Scientist: Which surface of the target, a cytosolic protein from Bacillaceae, does this antibody Fv cover? Here are the sequences.

Target: MSFFRALTTRYSKQCETKENHPDSDLKTRYYKGSFNQVFQAAEEIFKGDSNCRVTSASKEHGEIAVEVKGNVPAFLIVTIITVKPYETAIDMNISTEKFSLAGIHGALKSKLLSFYKKFDERFTYIGSGKHAE

Starting design: VH: DVQLQESGPSLVKPSQTLSLTCSVTGDPSNVFLLSWIRKFPGNRLEYMGYVVRYGYPEYNPSLKSRISITRDTSKNQYYLDLNSVTTEDTATYYCANEDPDYWGQGTLVTVSA VL: DIVLTQSPATLSVTPGNSVSLSCRASQSVGKKLHWYQQKSHESPRLLIKFGSTLVSGIPSRFSGSGSGTDFTLSINSVETEDFGMYFCQQVGKLPHTFGGGTKLEIK

Modelled complex:
């Protein structure tokens, strides 16, 4: 990550995962489970978290929208896609309308990673990125 | 609940293409990965391949040159095409959903001159 | 391809007795193994997933154990409705191969 990108990222009000993310912690994560297993677990995780409110869940689109309470209030989109038999990807995008201050992206990243940890506890983690299998 | 039903010809001549349809009823929104499996005389099962909702199919390498698995989401149907069949392709053909595990009742296809 | 060898090929049992069916993989599949039952003129029915997880609605007399290359399906106190074919399937590596089956029949 270049110095200028790292500097502007600290002020970003959004943190997302993707296949080829330059931050290895934010690469798309793959889990050993069916779509239904992973989607159900996602609903249970967020509905069971007192700081979270599921605002919508669409199996058809593989998406769950979550309001995240806390010092940095945030909006989370969880995307769930099965790519192979019993291999399912989870992507996340978390954002806030709070003032864009230094460290806000780090707070968003920390919260996103805490949610991934809950999936890691439920499912066998296969890997991350395009070639994780 | 999801119900799966295979349909297509029960008799196909050698060298022709075997074409089957898997129709999904009940709750088709619960089908995210659909597989085709066949059972030969003598109780041998062979996994043929699969297709995912938002992806490409993948096939058993032994069939790769002859097989095509496709879908039409507007009709809630999945298709199996097997080209250049021989009598060795005589089998009961099943479509199956991954979790919940639902199998169609199967359709016997005989390849005979 | 991963070869699954099921033994015995045929198992004769008097109802009320317990049995164990074996499935051996040519290479490790971890816990990625399923067990199916298929009765005459019916489609396969999933009994056990991932080596040991009992599928909802399957009687508790069925259980699965093992990992790696050696797996066992156990049926405690076989009932008359349990007779038929039993198949294992590995789901660790494509193609997801099946075993040759064990026929459970009345003694």
């Amino acid at each position: 990550m270049s110095f200028f990108r790292a500097l502007t990222t600290r002020y970003s009000k959004q943190c997302e995962t993707k296949e080829n993310h330059p931050d290895s912690d934010l690469k798309t994560r793959y889990y050993k489970g069916s779509f239904n297993q992973v989607f159900q677990a996602a609903e249970e995780i967020f509905k069971g978290d007192s700081n979270c409110r599921v605002t919508s869940a669409s199996k058809e689109h593989g998406e769950i929208a979550v309001e995240v309470k806390g010092n940095v209030p945030a909006f989370l989109i969880v995307t769930i896609i099965t790519v192979k038999p019993y291999e399912t990807a989870i992507d996340m995008n978390i954002s806030t309308e709070k003032f864009s201050l230094a460290g806000i992206h780090g707070a968003l990243k920390s919260k996103l990673l805490s949610f991934y940890k809950k999936f890691d506890e439920r499912f066998t983690y296969i890997g991350s990125g395009k070639h994780a299998e | 609940d999801v119900q799966l039903q295979e349909s297509g010809p029960s008799l196909v001549k050698p060298s022709q293409t075997l074409s089957l349809t898997c129709s999904v009823t009940g709750d088709p929104s619960n089908v995210f990965l659909l597989s085709w499996i066949r059972k030969f005389p003598g109780n041998r099962l062979e996994y043929m391949g699969y297709v995912v909702r938002y992806g490409y199919p993948e096939y058993n390498p032994s069939l790769k040159s002859r097989i095509s698995i496709t879908r039409d989401t507007s009709k809630n149907q999945y298709y199996l095409d097997l080209n250049s069949v021989t009598t060795e392709d005589t089998a009961t053909y099943y479509c199956a959903n991954e979790d919940p595990d639902y199998w169609g009742q199967g359709t016997l296809v005989t390849v005979s001159a | 391809d991963i070869v699954l060898t099921q033994s015995p090929a045929t198992l004769s049992v008097t109802p009320g007795n317990s049995v164990s069916l074996s499935c051996r993989a040519s290479q490790s599949v971890g816990k990625k193994l399923h067990w199916y039952q298929q009765k005459s003129h019916e489609s396969p029915r999933l009994l056990i997933k991932f080596g040991s997880t009992l599928v909802s609605g399957i009687p508790s007399r069925f259980s699965g154990s093992g990992s790696g290359t050696d797996f066992t399906l156990s049926i405690n106190s076989v009932e008359t409705e349990d007779f038929g074919m039993y198949f294992c399937q590995q789901v660790g590596k494509l193609p997801h191969t099946f075993g040759g089956g064990t026929k459970l029949e009345i003694k």

Colleague: It covers the strands and loops around Lys32 to Ser34 and Thr82 to Tyr86, the helix residues Phe35 and Asn36, and a loop bearing Lys59 and Glu60. Unprefixed residues are the target's, while H: and L: mark the binder's heavy and light chains, each numbered sequentially. Every verdict on binding comes from a computed assessment of the interface, and the structures too are predicted, not measured.

Scientist: What about H:p.Asp99His with L:p.His34Ile? H:Asp99, in CDR-H3, hydrogen-bonds to Ser34 and, through its backbone, to Asn36. L:His34 only grazes Tyr86.

Colleague: That variant scores far below the start. The model cannot place it reliably, so there are no new contacts to read. Histidine may fit the aspartate's polar niche poorly, but either change could be responsible.

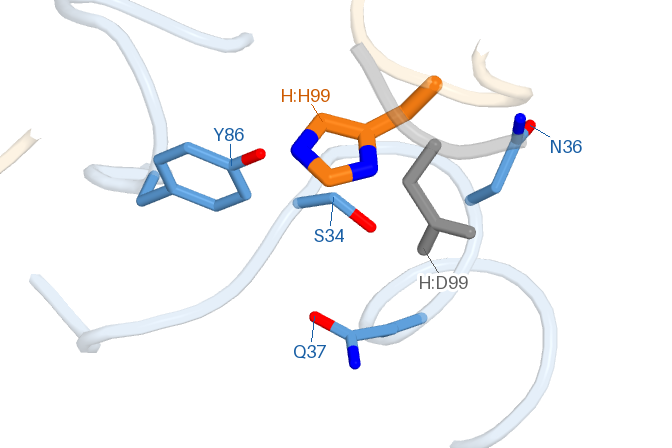
H:p.Asp99His near Ser34, Asn36 and Tyr86, with the old side chain gray, the new one orange and target residues blue, as in all close-ups. In every panel, a dashed line is a polar contact in that particular model; some don't hold up in repeat predictions, and the text doesn't count them.

Scientist: And H:p.Val52Tyr with L:p.His34Asn? The valine, in CDR-H2, rests against Thr82 and Val83, and the histidine is the one beside Tyr86.

Colleague: It is much less likely to bind, by the model, and its position is uncertain. A tyrosine may crowd the strand, though the two changes cannot be separated.

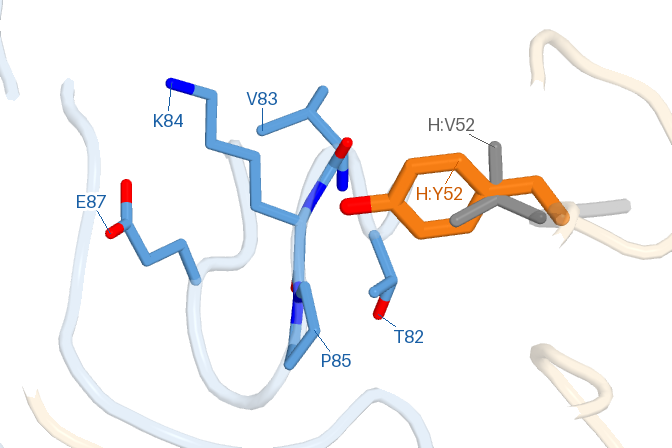
H:p.Val52Tyr near Thr82, Val83 and Lys84, with the variant laid onto the earlier pose.

Scientist: Suppose we combine H:p.Asn30Thr and H:p.Glu98Val. H:Asn30, in CDR-H1, hydrogen-bonds to Lys59. H:Glu98, in CDR-H3, lies against Ser34, Pro85 and Tyr86 and bonds to the Tyr86 backbone.

Colleague: The pair is expected to hurt badly, and no dependable complex emerges. Valine's side chain cannot make the glutamate's hydrogen bond, which may be part of the cause.

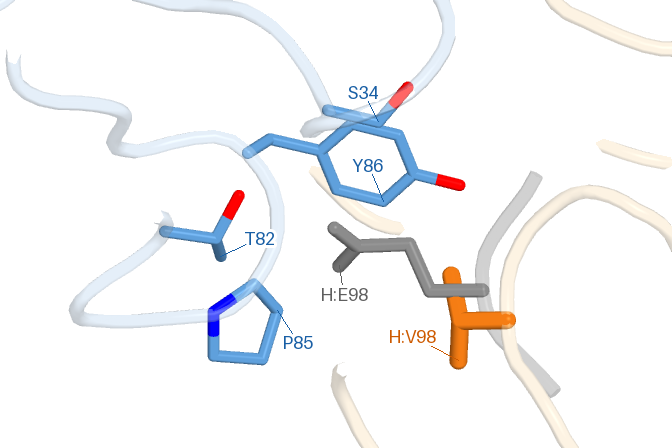
H:p.Glu98Val near Ser34, Pro85 and Tyr86.

Scientist: What if H:p.Glu98Val comes with L:p.His34Ile, altering two neighbours of Tyr86?

Colleague: This also comes out far behind in the prediction, with no trustworthy placement. Two polar side chains become hydrocarbon, which may matter, but neither change is isolated.

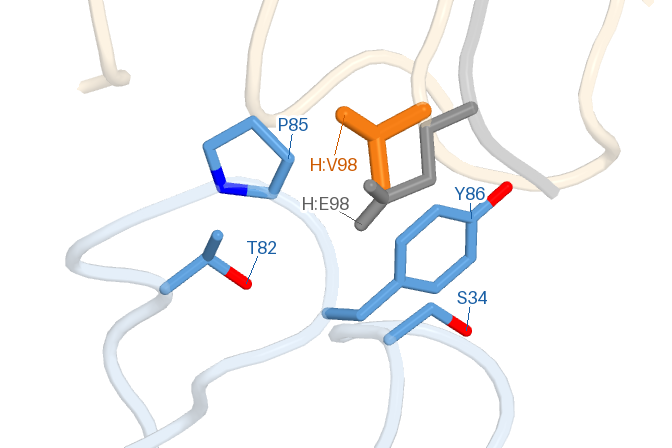
H:p.Glu98Val beside Ser34, Thr82, Pro85 and Tyr86.

Scientist: How does H:p.Asp99Tyr fare with L:p.His96Val? The aspartate bonds to Ser34, and this histidine, in CDR-L3, leans on Pro85.

Colleague: It is predicted to bind far more weakly, and its docking is unresolved. Tyrosine may be a poor partner for Ser34, or valine may cover less of the proline.

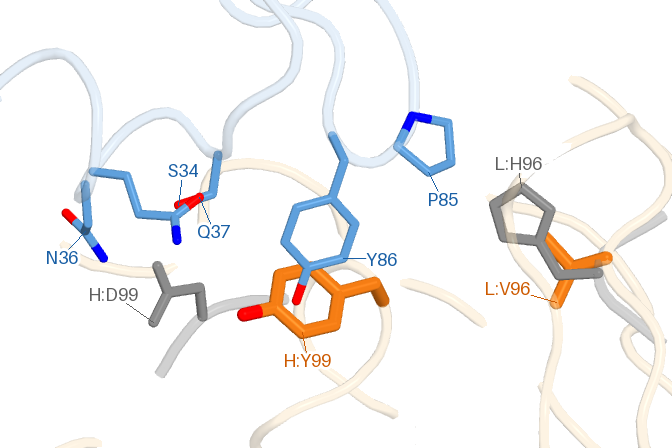
H:p.Asp99Tyr and L:p.His96Val near Ser34, Asn36 and Pro85, with the variant laid onto the earlier pose.

Scientist: Take H:p.Val52Ile with L:p.Phe50Tyr. The valine touches Thr82 and Val83, and the phenylalanine, in CDR-L2, sits against Tyr86.

Colleague: The variant scores far below the start and has no reliable geometry. It adds only a methyl group and a hydroxyl, so space may be tight at one site, but the contacts offer no explanation.

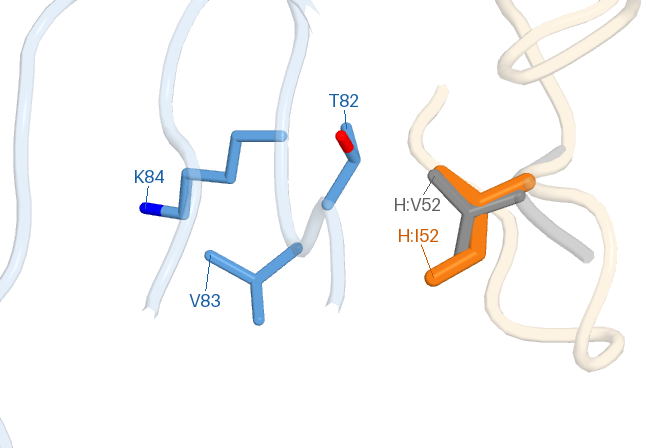
H:p.Val52Ile near Thr82, Val83 and Lys84, with the variant laid onto the earlier pose.

Scientist: What of H:p.Leu33Arg with H:p.Asp99Ser? The leucine, in CDR-H1, covers Thr82, Lys84 and Pro85, while the aspartate holds Ser34 and Asn36.

Colleague: Binding is much less likely, by the model, which settles on no clear arrangement. Arginine would bring positive charge near Lys84, a plausible penalty, though the serine could suffice.

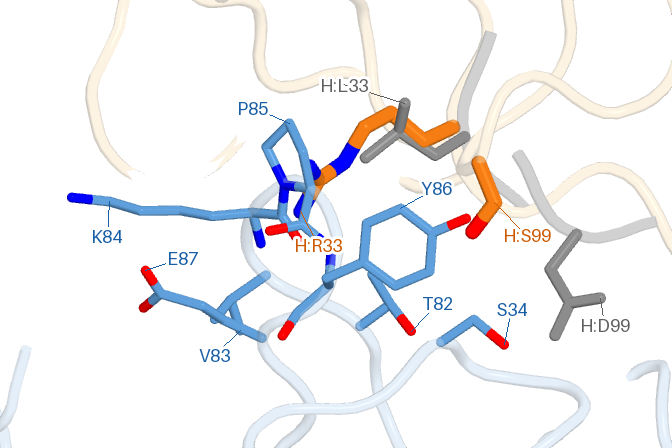
H:p.Leu33Arg and H:p.Asp99Ser near Ser34, Lys84 and Pro85, with the variant laid onto the earlier pose.

Scientist: And H:p.Glu98Asp alone, at the residue that bonds to the Tyr86 backbone?

Colleague: It comes out far behind in the prediction, without a credible docking. The charge is the same and the side chain one carbon shorter, so reach probably matters.

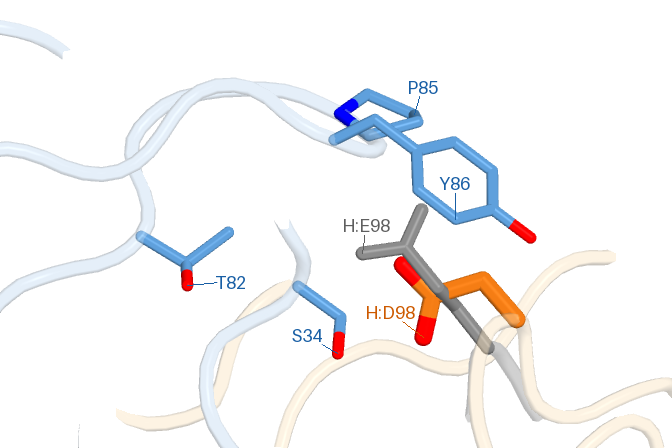
H:p.Glu98Asp near Ser34, Pro85 and Tyr86.

Scientist: Consider H:p.Leu33Tyr with L:p.Phe50Asp. The leucine meets Thr82, Lys84 and Pro85, and the phenylalanine meets Tyr86.

Colleague: Together they are expected to hurt greatly, and the binder's location becomes uncertain. Added bulk at H:33 or the lost ring at L:50 could each spoil the packing.

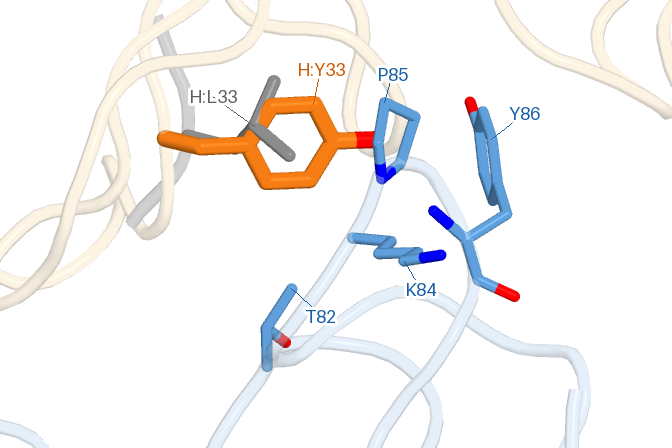
H:p.Leu33Tyr near Thr82, Lys84 and Pro85, with the variant laid onto the earlier pose.

Scientist: What does H:p.Glu98Tyr do by itself, in the glutamate's place among Ser34, Pro85 and Tyr86?

Colleague: Predicted binding is far weaker, with no convincing complex. Length alone seems insufficient, since a rigid ring probably cannot put an acceptor where glutamate does.

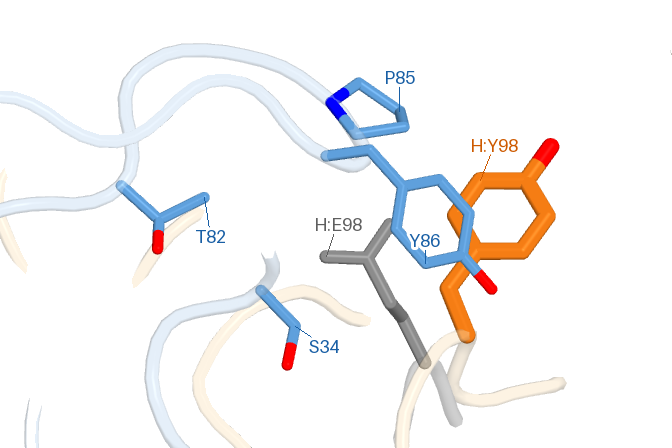
H:p.Glu98Tyr near Ser34, Pro85 and Tyr86.

Scientist: And H:p.Asp99Ser on its own, replacing the partner of Ser34 and Asn36?

Colleague: It scores far below the start, again without a dependable placement. Histidine, tyrosine and serine all lack the carboxylate, which suggests that this group matters. The starting design remains the current lead.

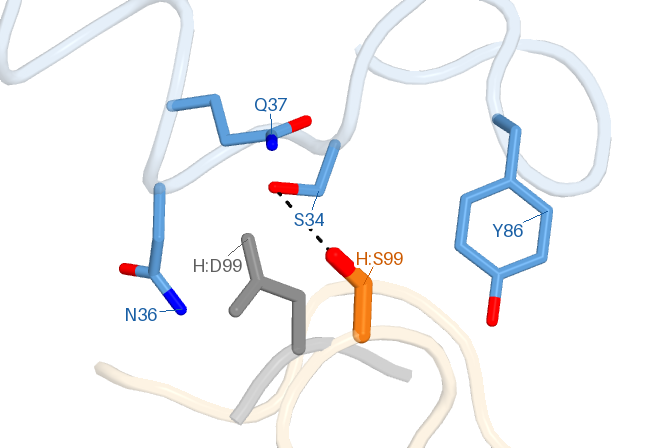
H:p.Asp99Ser near Ser34, Asn36 and Tyr86.

Scientist: What about L:p.Lys32Asp? This CDR-L1 lysine lies against the target's Lys32, positive beside positive.

Colleague: The variant is predicted to bind more tightly and becomes the current lead. L:Asp32 keeps the contact and forms a salt bridge with the target's Lys32. Turning repulsion into attraction is the likely reason.

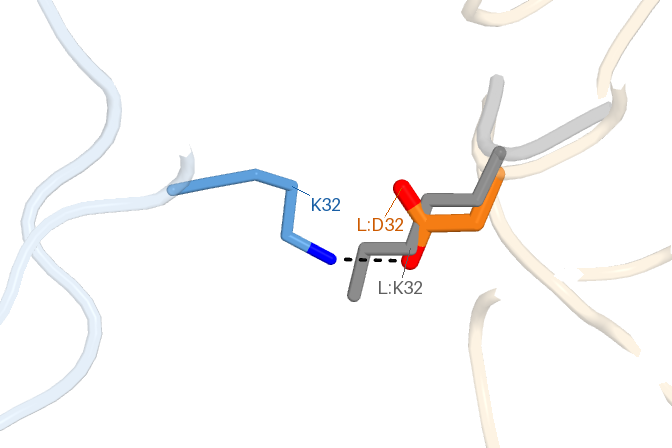
L:p.Lys32Asp beside the target's Lys32.

Scientist: On that lead, how do H:p.Tyr54Trp and H:p.Glu98Ile fare? The tyrosine, in CDR-H2, bonds to the Glu60 backbone, and the glutamate to the Tyr86 backbone.

Colleague: They come out behind the current lead in the prediction. H:Trp54 now rests on Phe35 and Ile81, and H:Ile98 still touches Pro85 and Tyr86, but both hydrogen bonds disappear. Nonpolar contact apparently fails to compensate, though I cannot apportion the loss.

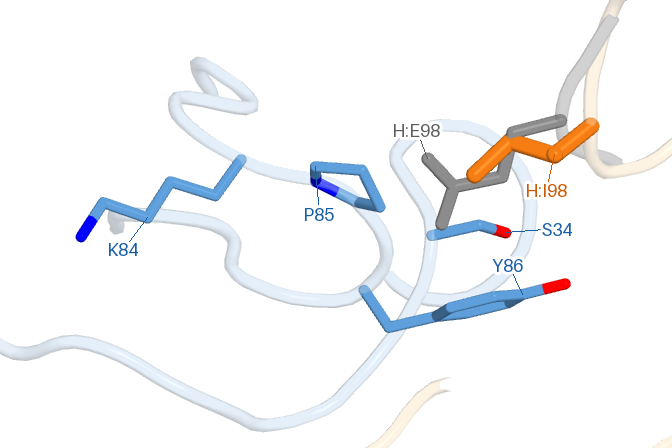
H:p.Glu98Ile near Ser34, Lys84, Pro85 and Tyr86.

Scientist: And H:p.Asp99Ser with L:p.His96Tyr, changing the Ser34 partner and the ring against Pro85?

Colleague: That is much less likely to bind than the current lead, by the model. L:Tyr96 stays on Pro85, but H:Ser99 touches Tyr86 instead of bonding to Ser34 and Asn36. H:Glu98 also loses Pro85 and Tyr86, hydrogen bond included. This fits the idea that the aspartate steadies CDR-H3, although the tyrosine may contribute.

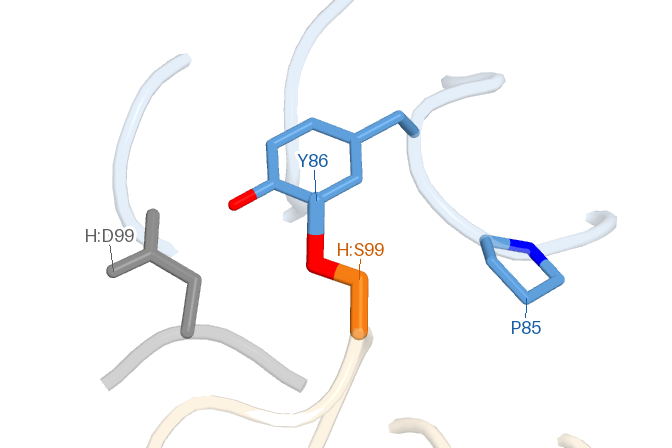
H:p.Asp99Ser near Pro85 and Tyr86, with the old binder laid onto the new pose.

Scientist: What happens with H:p.Phe32Lys and H:p.Arg53Tyr? The phenylalanine, in CDR-H1, lies against Phe35 and Lys59. The arginine, in CDR-H2, bonds to the Glu60 backbone.

Colleague: This variant scores far above the current lead and replaces it, keeping L:Asp32. H:Lys32 still touches Phe35 and hydrogen-bonds to the backbone of Lys59 and Glu60, while H:Tyr53 has no persistent target contact. H:Ser29 gains contact with Lys59 and Glu60, and the H:Asn30 backbone bonds to Asn36. In CDR-H3, H:Glu98 loses its packing against Pro85 and Tyr86, and H:Asp99 its packing against Ser34.

Lysine plausibly suits the site because its hydrocarbon stem can lie along Phe35 while its amine reaches backbone carbonyls. Neither change appears alone, however, so the credit belongs to the pair.

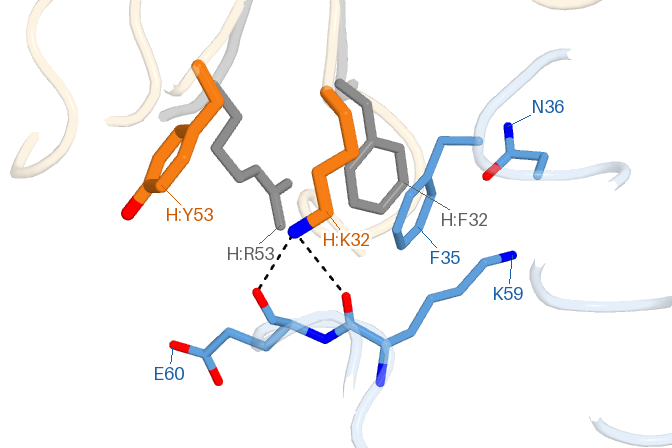
H:p.Phe32Lys and H:p.Arg53Tyr near Phe35, Asn36, Lys59 and Glu60.

Scientist: And H:p.Asn30Ser, where the asparagine now bonds to Lys59 and, by its backbone, to Asn36?

Colleague: It is expected to hurt, so the current lead stands. Serine keeps both bonds, H:Asp27 gains a salt bridge with Lys59, and H:Glu98 regains its packing against Pro85 and Tyr86. Yet H:Glu98 loses a hydrogen bond to the Phe35 backbone, and H:Asp99 loses bonds to Asn36 and Tyr86. The local contacts do not explain the drop, so those more distant losses may be the cause.

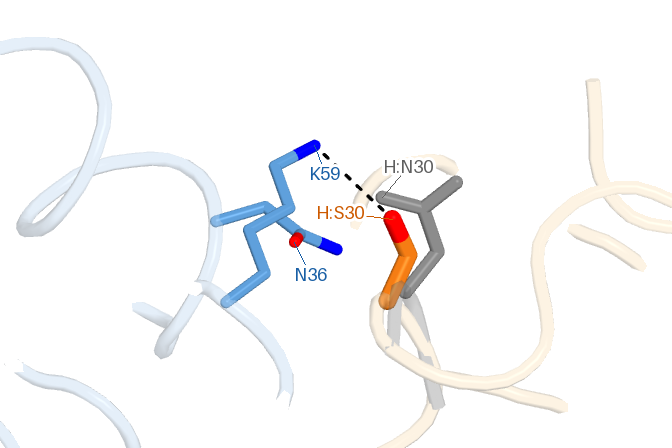
H:p.Asn30Ser near Asn36 and Lys59.

Scientist: Which design is best overall?

Colleague: The one carrying L:p.Lys32Asp, H:p.Phe32Lys and H:p.Arg53Tyr. It comes out far ahead of the start in the prediction, with a confidently modelled interface.

Final design: VH: DVQLQESGPSLVKPSQTLSLTCSVTGDPSNVKLLSWIRKFPGNRLEYMGYVVYYGYPEYNPSLKSRISITRDTSKNQYYLDLNSVTTEDTATYYCANEDPDYWGQGTLVTVSA VL: DIVLTQSPATLSVTPGNSVSLSCRASQSVGKDLHWYQQKSHESPRLLIKFGSTLVSGIPSRFSGSGSGTDFTLSINSVETEDFGMYFCQQVGKLPHTFGGGTKLEIK

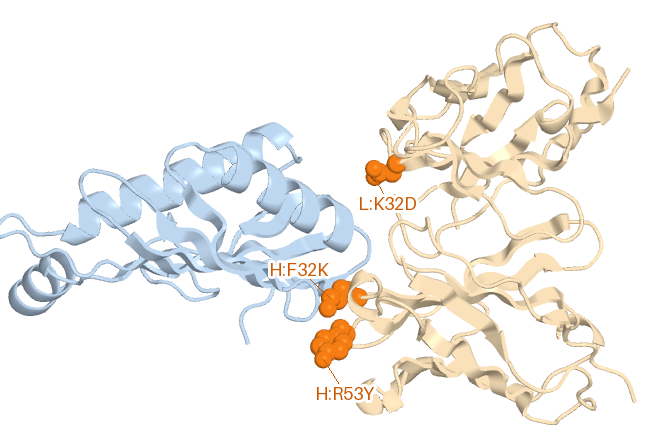
The final complex, with the target pale blue, the binder pale orange and side chains that differ from the start as orange spheres.

Scientist: So what does this target want from a binder?

Colleague: The predictions favor two acidic residues in CDR-H3: glutamate at H:98, reaching the backbone of Phe35 and Tyr86, and aspartate at H:99, bonding to Ser34 and Asn36. They favor aspartate at L:32, opposite the target's Lys32. For the Lys59 and Glu60 loop, they favor asparagine over serine at H:30, and lysine at H:32 together with tyrosine at H:53.

The stretch from Val83 to Tyr86 is covered by H:Leu33, H:Tyr50, H:Val52, L:Phe50, L:Val91 and L:His96, while L:His34 hydrogen-bonds to Tyr86. Keeping these aliphatic and ring side chains looks prudent, though those that are varied change only in pairs. By the model, a design should avoid positive charge facing the target's Lys32, a shorter acid at H:98, and trading either CDR-H3 carboxylate for a neutral side chain.